# Substitutions at the interface between a nanobody and acyl-CoA thioesterase

A loop tryptophan was the most distinctive residue of this site on acyl-CoA thioesterase, contacted by the nanobody's framework, CDR2 and CDR3 alike. All structures were computational predictions, and all outcomes were calculated at the interface rather than measured.

Target sequence: MTAEAPTAPALSHGRLVPVTVHFDDLDALGLLHNARYPVMVERAWTELWAGHGVRFEGDWEAAGDACNAVRELTIGYEAPVTRPGAYAVHLWLDRLGTTGLTYGFRFCSADGATTYARGTRVLVRLDARTLRPAPWSEAFRTAGRALLRPAD

Starting nanobody: QVQLQESGGGLVQAGGSLRLSCTASGRTFSIYTMGWFRQAPGKEREFVATVSRNGSKTDYADSVKGRFTISRDNAKNTVYLQMNSLKPEDTAVYYCAAFQLLGGSFTIDELYWGQGTQVTVSS

Numbering ran sequentially along each chain, without an antibody scheme. At the start, target Trp60 lay against binder Phe47, Thr50, Asp59, Phe99 and Phe106, while target Leu131 met binder Phe37, Phe99, Leu111 and Trp113. Binder Thr107 and Ile108 followed the target strand from Asn68 to Val70. Each mutant was made from and compared with the reference, meaning the best design up to that point.

## CDR3 and CDR2 at the target helix and Trp60 loop

The CDR3 substitutions L102Y and G104R together greatly reduced predicted binding. Binder Leu102 had rested against Glu42 in the target helix, and Gly104 had only grazed target Phe56. The mutant could not be placed with confidence, so crowding by the larger side chains was only a possible explanation. The starting design remained the reference.

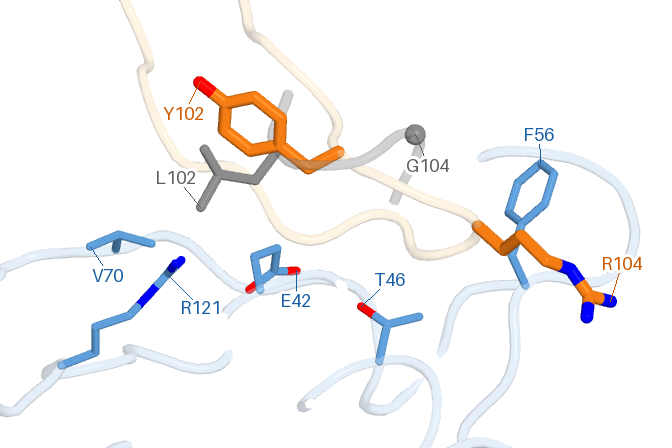
L102Y and G104R near target Glu42, Thr46 and Phe56, with old side chains in gray, new ones in orange and target residues in blue. In every panel, a dashed line is a polar contact in that particular model; some don't hold up in repeat predictions, and the text doesn't count them.

With T50K and D59N in CDR2, the modelled interface deteriorated. Binder Thr50 had touched target Trp60, and binder Asp59 had hydrogen-bonded to its backbone despite lying near the target's own Asp59. Asparagine should have relieved that charge repulsion, but the pair also put a long, charged lysine at a Trp60 contact. No reliable pose emerged to distinguish these effects.

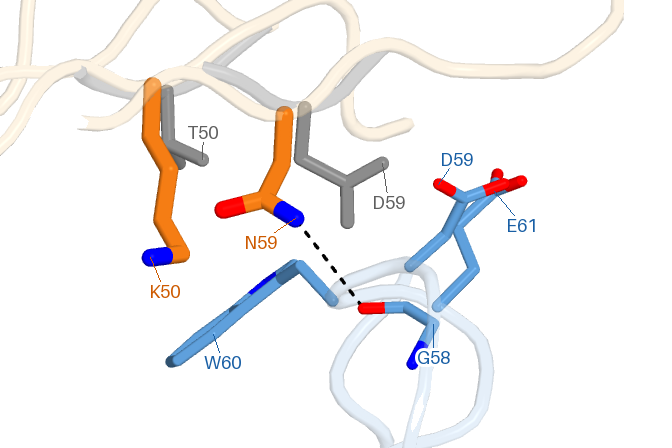
T50K and D59N beside target Gly58, Asp59, Trp60 and Glu61.

Combining F106L and D109T in CDR3 improved predicted binding, and this mutant became the reference. Leu106 kept the phenylalanine's contacts with target Phe56, Trp60 and Ala63 and added main-chain hydrogen bonds to Ala66 and Asn68. Thr109 settled against target Val70, which the aspartate had scarcely reached. A smaller residue at the loop and an uncharged one beside valine could each have helped, although binder Lys57 and Ser105 lost their hydrogen bonds to the target.

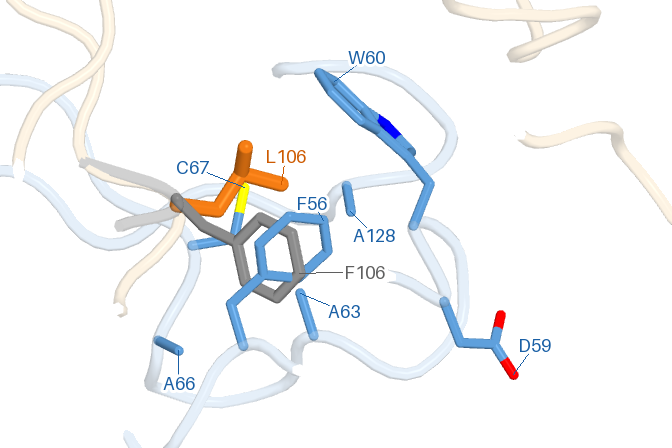
F106L among target Phe56, Trp60, Ala63, Ala66 and Cys67.

The mutant carrying L102I and T107V was far inferior by the score. Binder Leu102 had leaned on target Glu42, and Thr107 had formed hydrogen bonds with target Glu42 and Asn68. Valine resembles threonine in shape but lacks the hydroxyl, suggesting a loss of polar anchoring. The mutant's placement was uncertain, however, and the branched isoleucine may also have contributed.

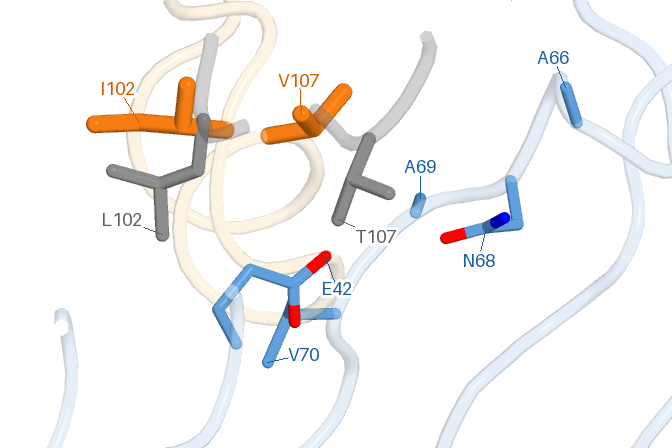
L102I and T107V overlaid on the earlier design's pose, with target Glu42, Asn68 and Val70.

The reversion L106F weakened the modelled interaction. Phenylalanine still reached target Phe56 and Trp60, but the main-chain bond to Ala66 disappeared, as did packing of binder Phe37 on target Trp60 and binder Glu44 on target Arg132. Because Thr109 was retained, this comparison isolated a preference for leucine over phenylalanine, perhaps because the rigid ring was harder to accommodate.

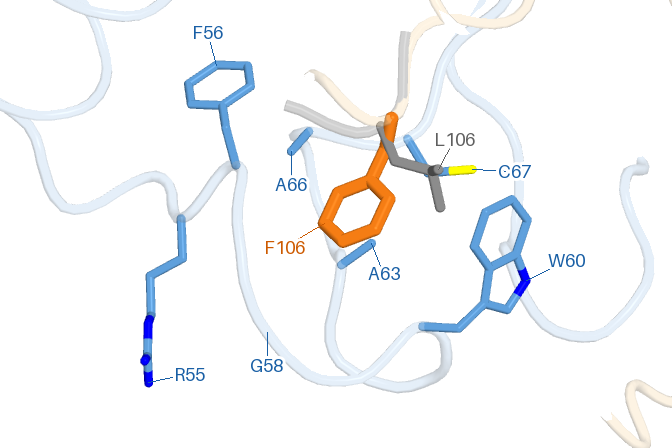
L106F with target Phe56, Trp60, Ala66 and Cys67.

Predicted binding was essentially unchanged by G104W, which was not carried forward. In the reference, this CDR3 glycine shared a backbone hydrogen bond with target Phe56, whereas the tryptophan lay against Thr46 in the target helix. The new packing may have roughly compensated for the missing bond.

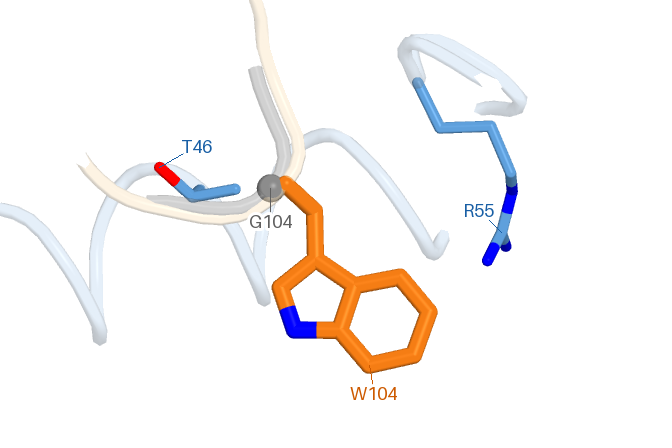
G104W next to target Thr46 and Arg55.

The modelled interface improved with S105G and L106G, and both entered the reference. Binder Ser105 had contacted target Ala66, and Leu106 had made both hydrophobic contacts and backbone bonds, while the glycines only brushed the target. Elsewhere, binder Asp59 gained a hydrogen bond to the backbone of target Glu61, binder Asp62 lost its bond to that residue, and binder Leu101 came to rest on target Phe56. A less bulky, more flexible CDR3 may have let neighboring parts of the nanobody sit more favorably.

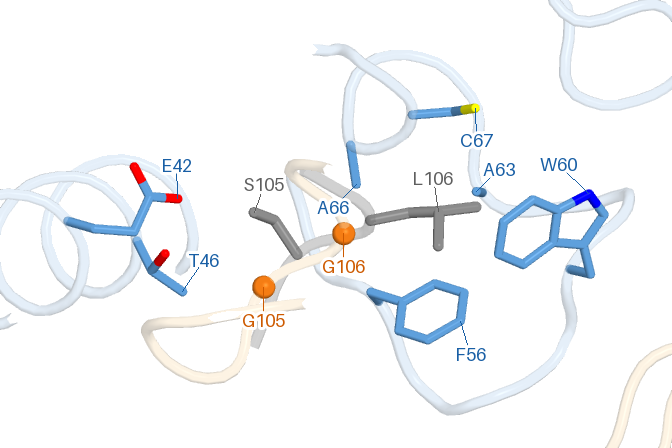
S105G and L106G near target Thr46, Phe56, Trp60 and Ala66.

## The binder residues around target Trp60

Together, T50S in CDR2 and F99M at the base of CDR3 were computed to be strongly unfavorable. Both original residues had contacted target Trp60, and Phe99 had also reached target Leu131. Removing a methyl group and an aromatic ring plausibly eroded the surface supporting the tryptophan, but the mutant gave no dependable structure in which to check this.

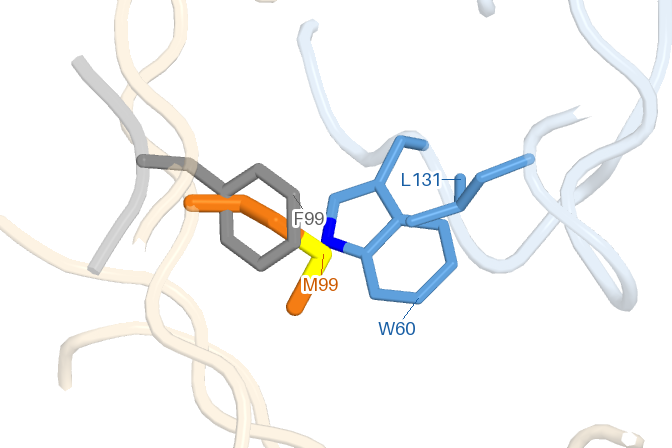
F99M with target Trp60 and Leu131.

The CDR2 pair T50V and D59K made the modelled interaction much weaker. Val50 kept no consistent contact with the target. Lys59 still touched target Asp59 but lost the packing on Trp60 and the hydrogen bonds to the Trp60 and Glu61 backbone, and binder Arg45 came near the similarly charged target Arg132. Although lysine complements an acidic loop in charge, the specific contacts of the original residues apparently mattered more.

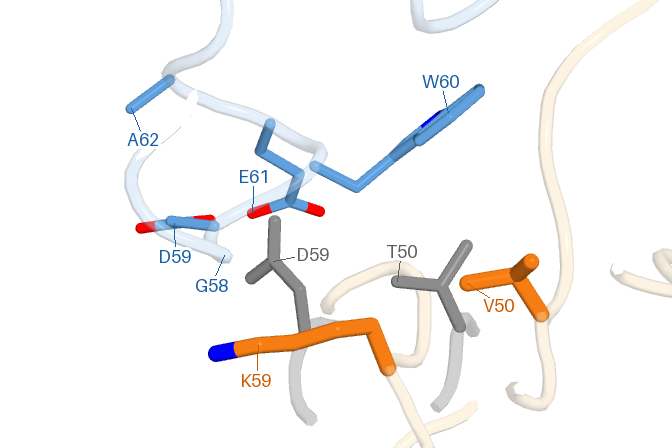
T50V and D59K beside target Asp59, Trp60 and Glu61.

## The middle of CDR3 and target Phe56

On its own, G106E sharply reduced predicted binding. Binder Gly106 had made only glancing contact with target Phe56, Ala66, Cys67 and Asn68, and the mutant had no trustworthy pose. One likely cost was the introduction of a carboxylate into largely nonpolar surroundings, within a target loop that already carried several acidic residues.

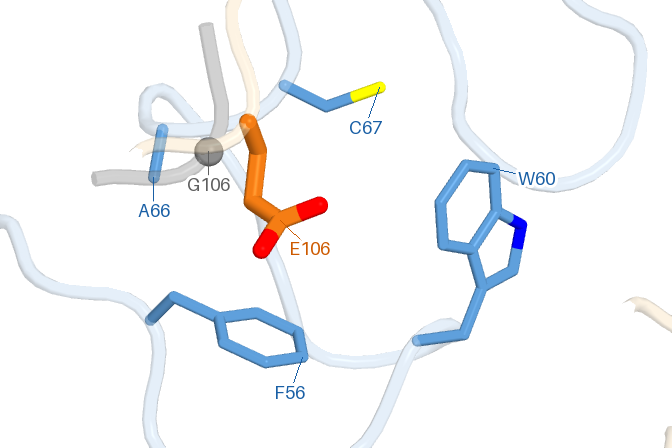
G106E near target Phe56, Trp60, Ala66 and Cys67.

The mutant with G103Q and G106M was about level with the reference by the score and did not replace it. Gln103 formed a hydrogen bond to Arg43 of the target helix, which glycine had hardly touched. Met106 nestled among target Phe56, Trp60, Ala63, Cys67 and Ala128 and made a backbone bond to Asn68. However, binder Asp59 lost its bond to target Glu61, and binder Leu101 left target Phe56, so gains and losses may have cancelled.

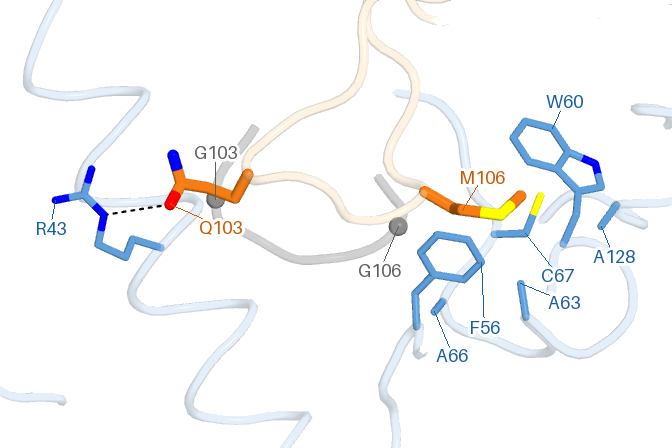
G103Q and G106M with target Arg43, Phe56, Trp60 and Ala128.

The substitution G106Y was computed to be unfavorable. Unlike glycine, tyrosine packed broadly against the target loop, including Phe56 and Trp60, and hydrogen-bonded to the backbone of Gly58 and Asn68. Again, the bond from binder Asp59 to target Glu61 and the contact of binder Leu101 with target Phe56 were lost. Filling this space seemed to come at the expense of the fit elsewhere.

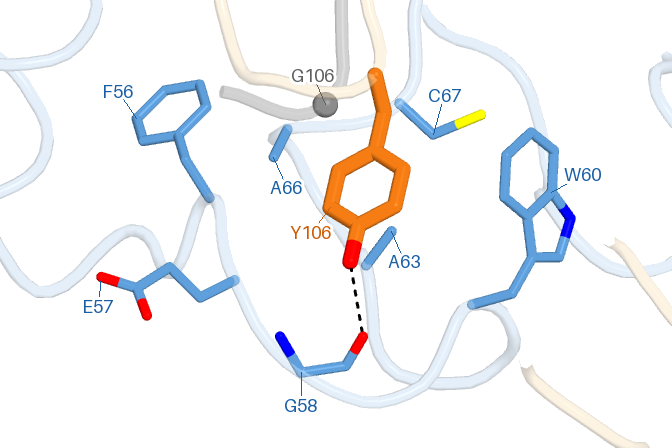
G106Y among target Phe56, Gly58, Trp60 and Cys67.

With L101M, the modelled interaction became stronger, and the mutant was adopted as the reference. Both leucine and methionine lay against target Phe56, so the contacts did not explain the difference. Methionine's unbranched chain and polarizable sulfur may have adapted better to the aromatic ring.

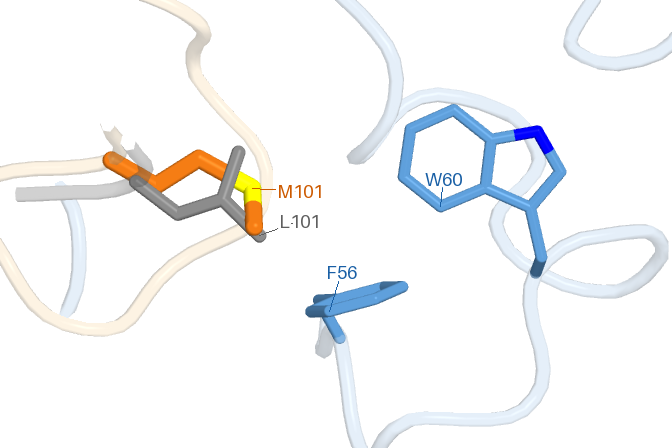
L101M beside target Phe56 and Trp60.

The modelled interface deteriorated markedly with R53W and G106F. Neither arginine nor tryptophan at CDR2 position 53 engaged the target consistently. Phe106 contacted target Phe56, Trp60 and nearby small residues, but binder Met101 no longer met Phe56. Binder Asp59 also lost its backbone bond to target Glu61, along with its proximity to that negative charge. The pattern pointed toward position 106, although the substitutions were not tested separately in this background.

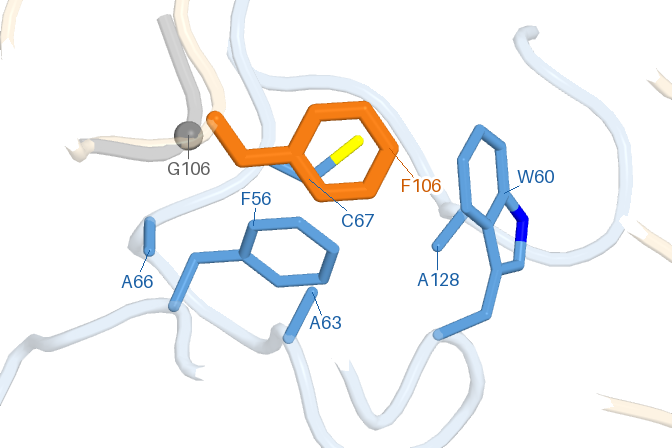
G106F among target Phe56, Trp60, Ala63 and Ala128.

Introducing two arginines, T50R and G106R, gave a mutant greatly inferior by the score. They replaced a compact threonine touching target Trp60 and a glycine at the edge of target Phe56. No binding pose could be assigned confidently. The acidity of the target loop evidently did not rescue these positive side chains, possibly because they were too long and polar for their immediate surroundings.

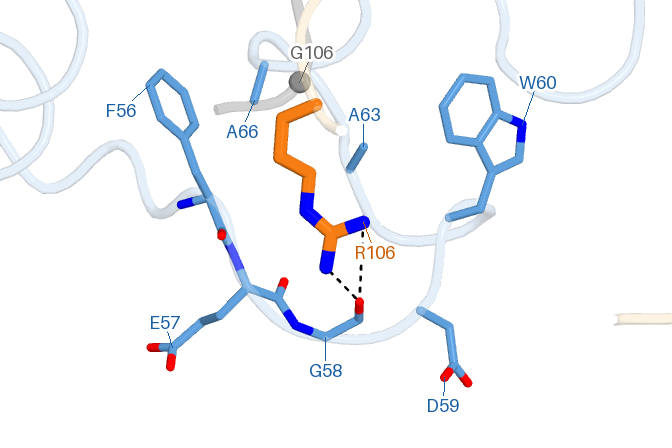
G106R near target Phe56, Glu57, Asp59 and Trp60.

## CDR3 along the target strand and neighboring loops

Predicted binding was severely reduced by T107S with I108S. In the reference, binder Thr107 bonded to target Glu42 and Asn68, while Ile108 paired its backbone with target Asn68 and Val70 and contacted Ala69. Serines could in principle have preserved the hydrogen bonds, yet the mutant's position was poorly defined. The β-branched originals may have supplied both packing and an extended backbone suited to strand pairing.

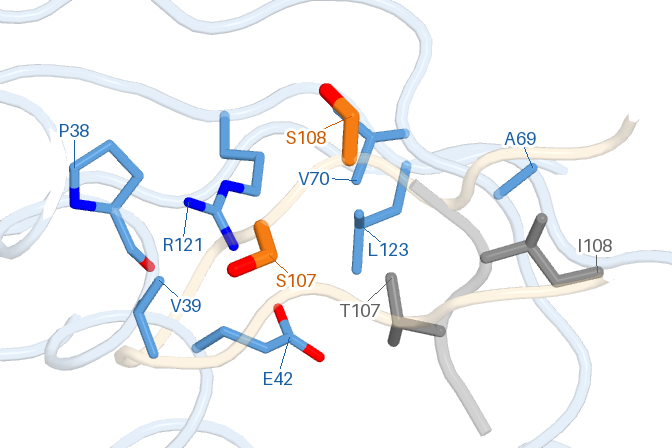
T107S and I108S overlaid on the earlier design's pose, with target Glu42, Ala69 and Val70.

The single substitution F99Y was computed to be highly unfavorable. Binder Phe99 had bridged target Trp60 and Leu131, and adding just a hydroxyl left the complex without a reliable pose. That group may have been too bulky or too polar for the space between these hydrophobic residues.

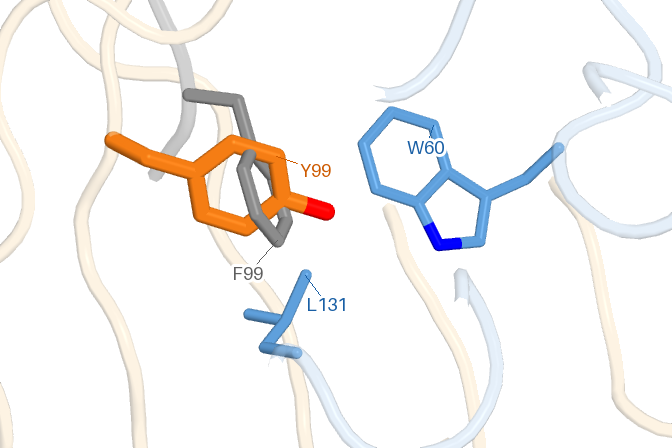
F99Y with target Trp60 and Leu131.

Restoring leucine through G106L made the modelled interaction far weaker. Leu106 recovered its packing against target Phe56, Trp60 and Cys67 and its backbone bonds to Ala66 and Asn68, and binder Leu102 gained contact with target Glu42. Binder Asp59, however, lost its packing on target Asp59 and its bond to Glu61, though the nearby like charge was also relieved. With Gly105 and Met101 present, glycine was thus preferred to leucine, perhaps because it allowed CDR2 to stay seated on the loop.

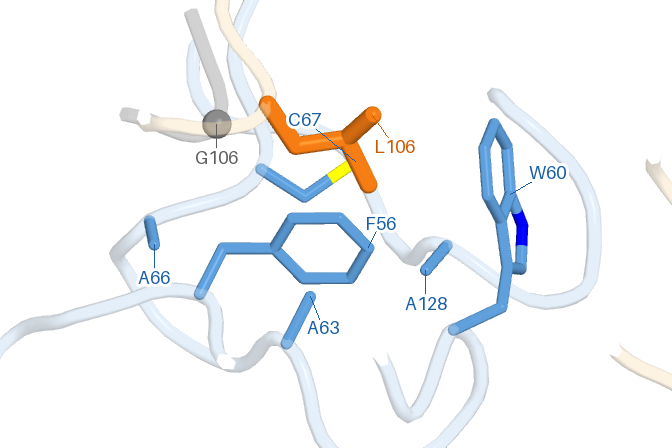
G106L among target Phe56, Trp60, Ala66 and Cys67.

## The interface as a whole

The best design was the reference established by L101M. It differed from the starting nanobody by L101M, S105G, F106G and D109T, was far superior to it by the score, and had a confidently predicted interface.

Final nanobody: QVQLQESGGGLVQAGGSLRLSCTASGRTFSIYTMGWFRQAPGKEREFVATVSRNGSKTDYADSVKGRFTISRDNAKNTVYLQMNSLKPEDTAVYYCAAFQMLGGGGTITELYWGQGTQVTVSS

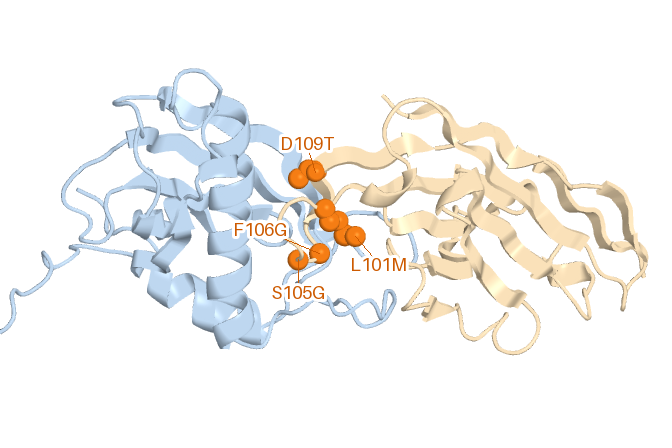
The final complex, with the target in pale blue, the binder in pale orange and side chains differing from the start as orange spheres.

The predictions favored a close fit around target Trp60, provided by a compact threonine at binder position 50, a backbone-binding aspartate at 59 and a phenylalanine at 99. Every mutant that altered these was inferior, although only position 99 was tested alone. Along the target strand, the models favored keeping the β-branched binder residues Thr107, with its hydroxyl, and Ile108, while Thr109 was carried forward without a separate test. The framework supplied further contacts that were never varied: binder Phe37 and Trp113 against target Leu131, binder Phe47 against target Trp60, Glu61 and Arg129, and a salt bridge from binder Glu44 to target Arg132.

At target Phe56, the predictions favored a flexible, hydrophobic methionine at binder position 101, together with glycines at 105 and 106. Once those glycines were present, no mutant with a side chain at 106 was superior, and only methionine, accompanied by Gln103, drew level. The models argued against charged or aromatic residues at 106, leucine there in the final background, long basic residues at 50 and a hydroxyl on Phe99. They also favored preserving the hydrogen bonds from binder Asp59 to the target loop over adding local packing at position 106.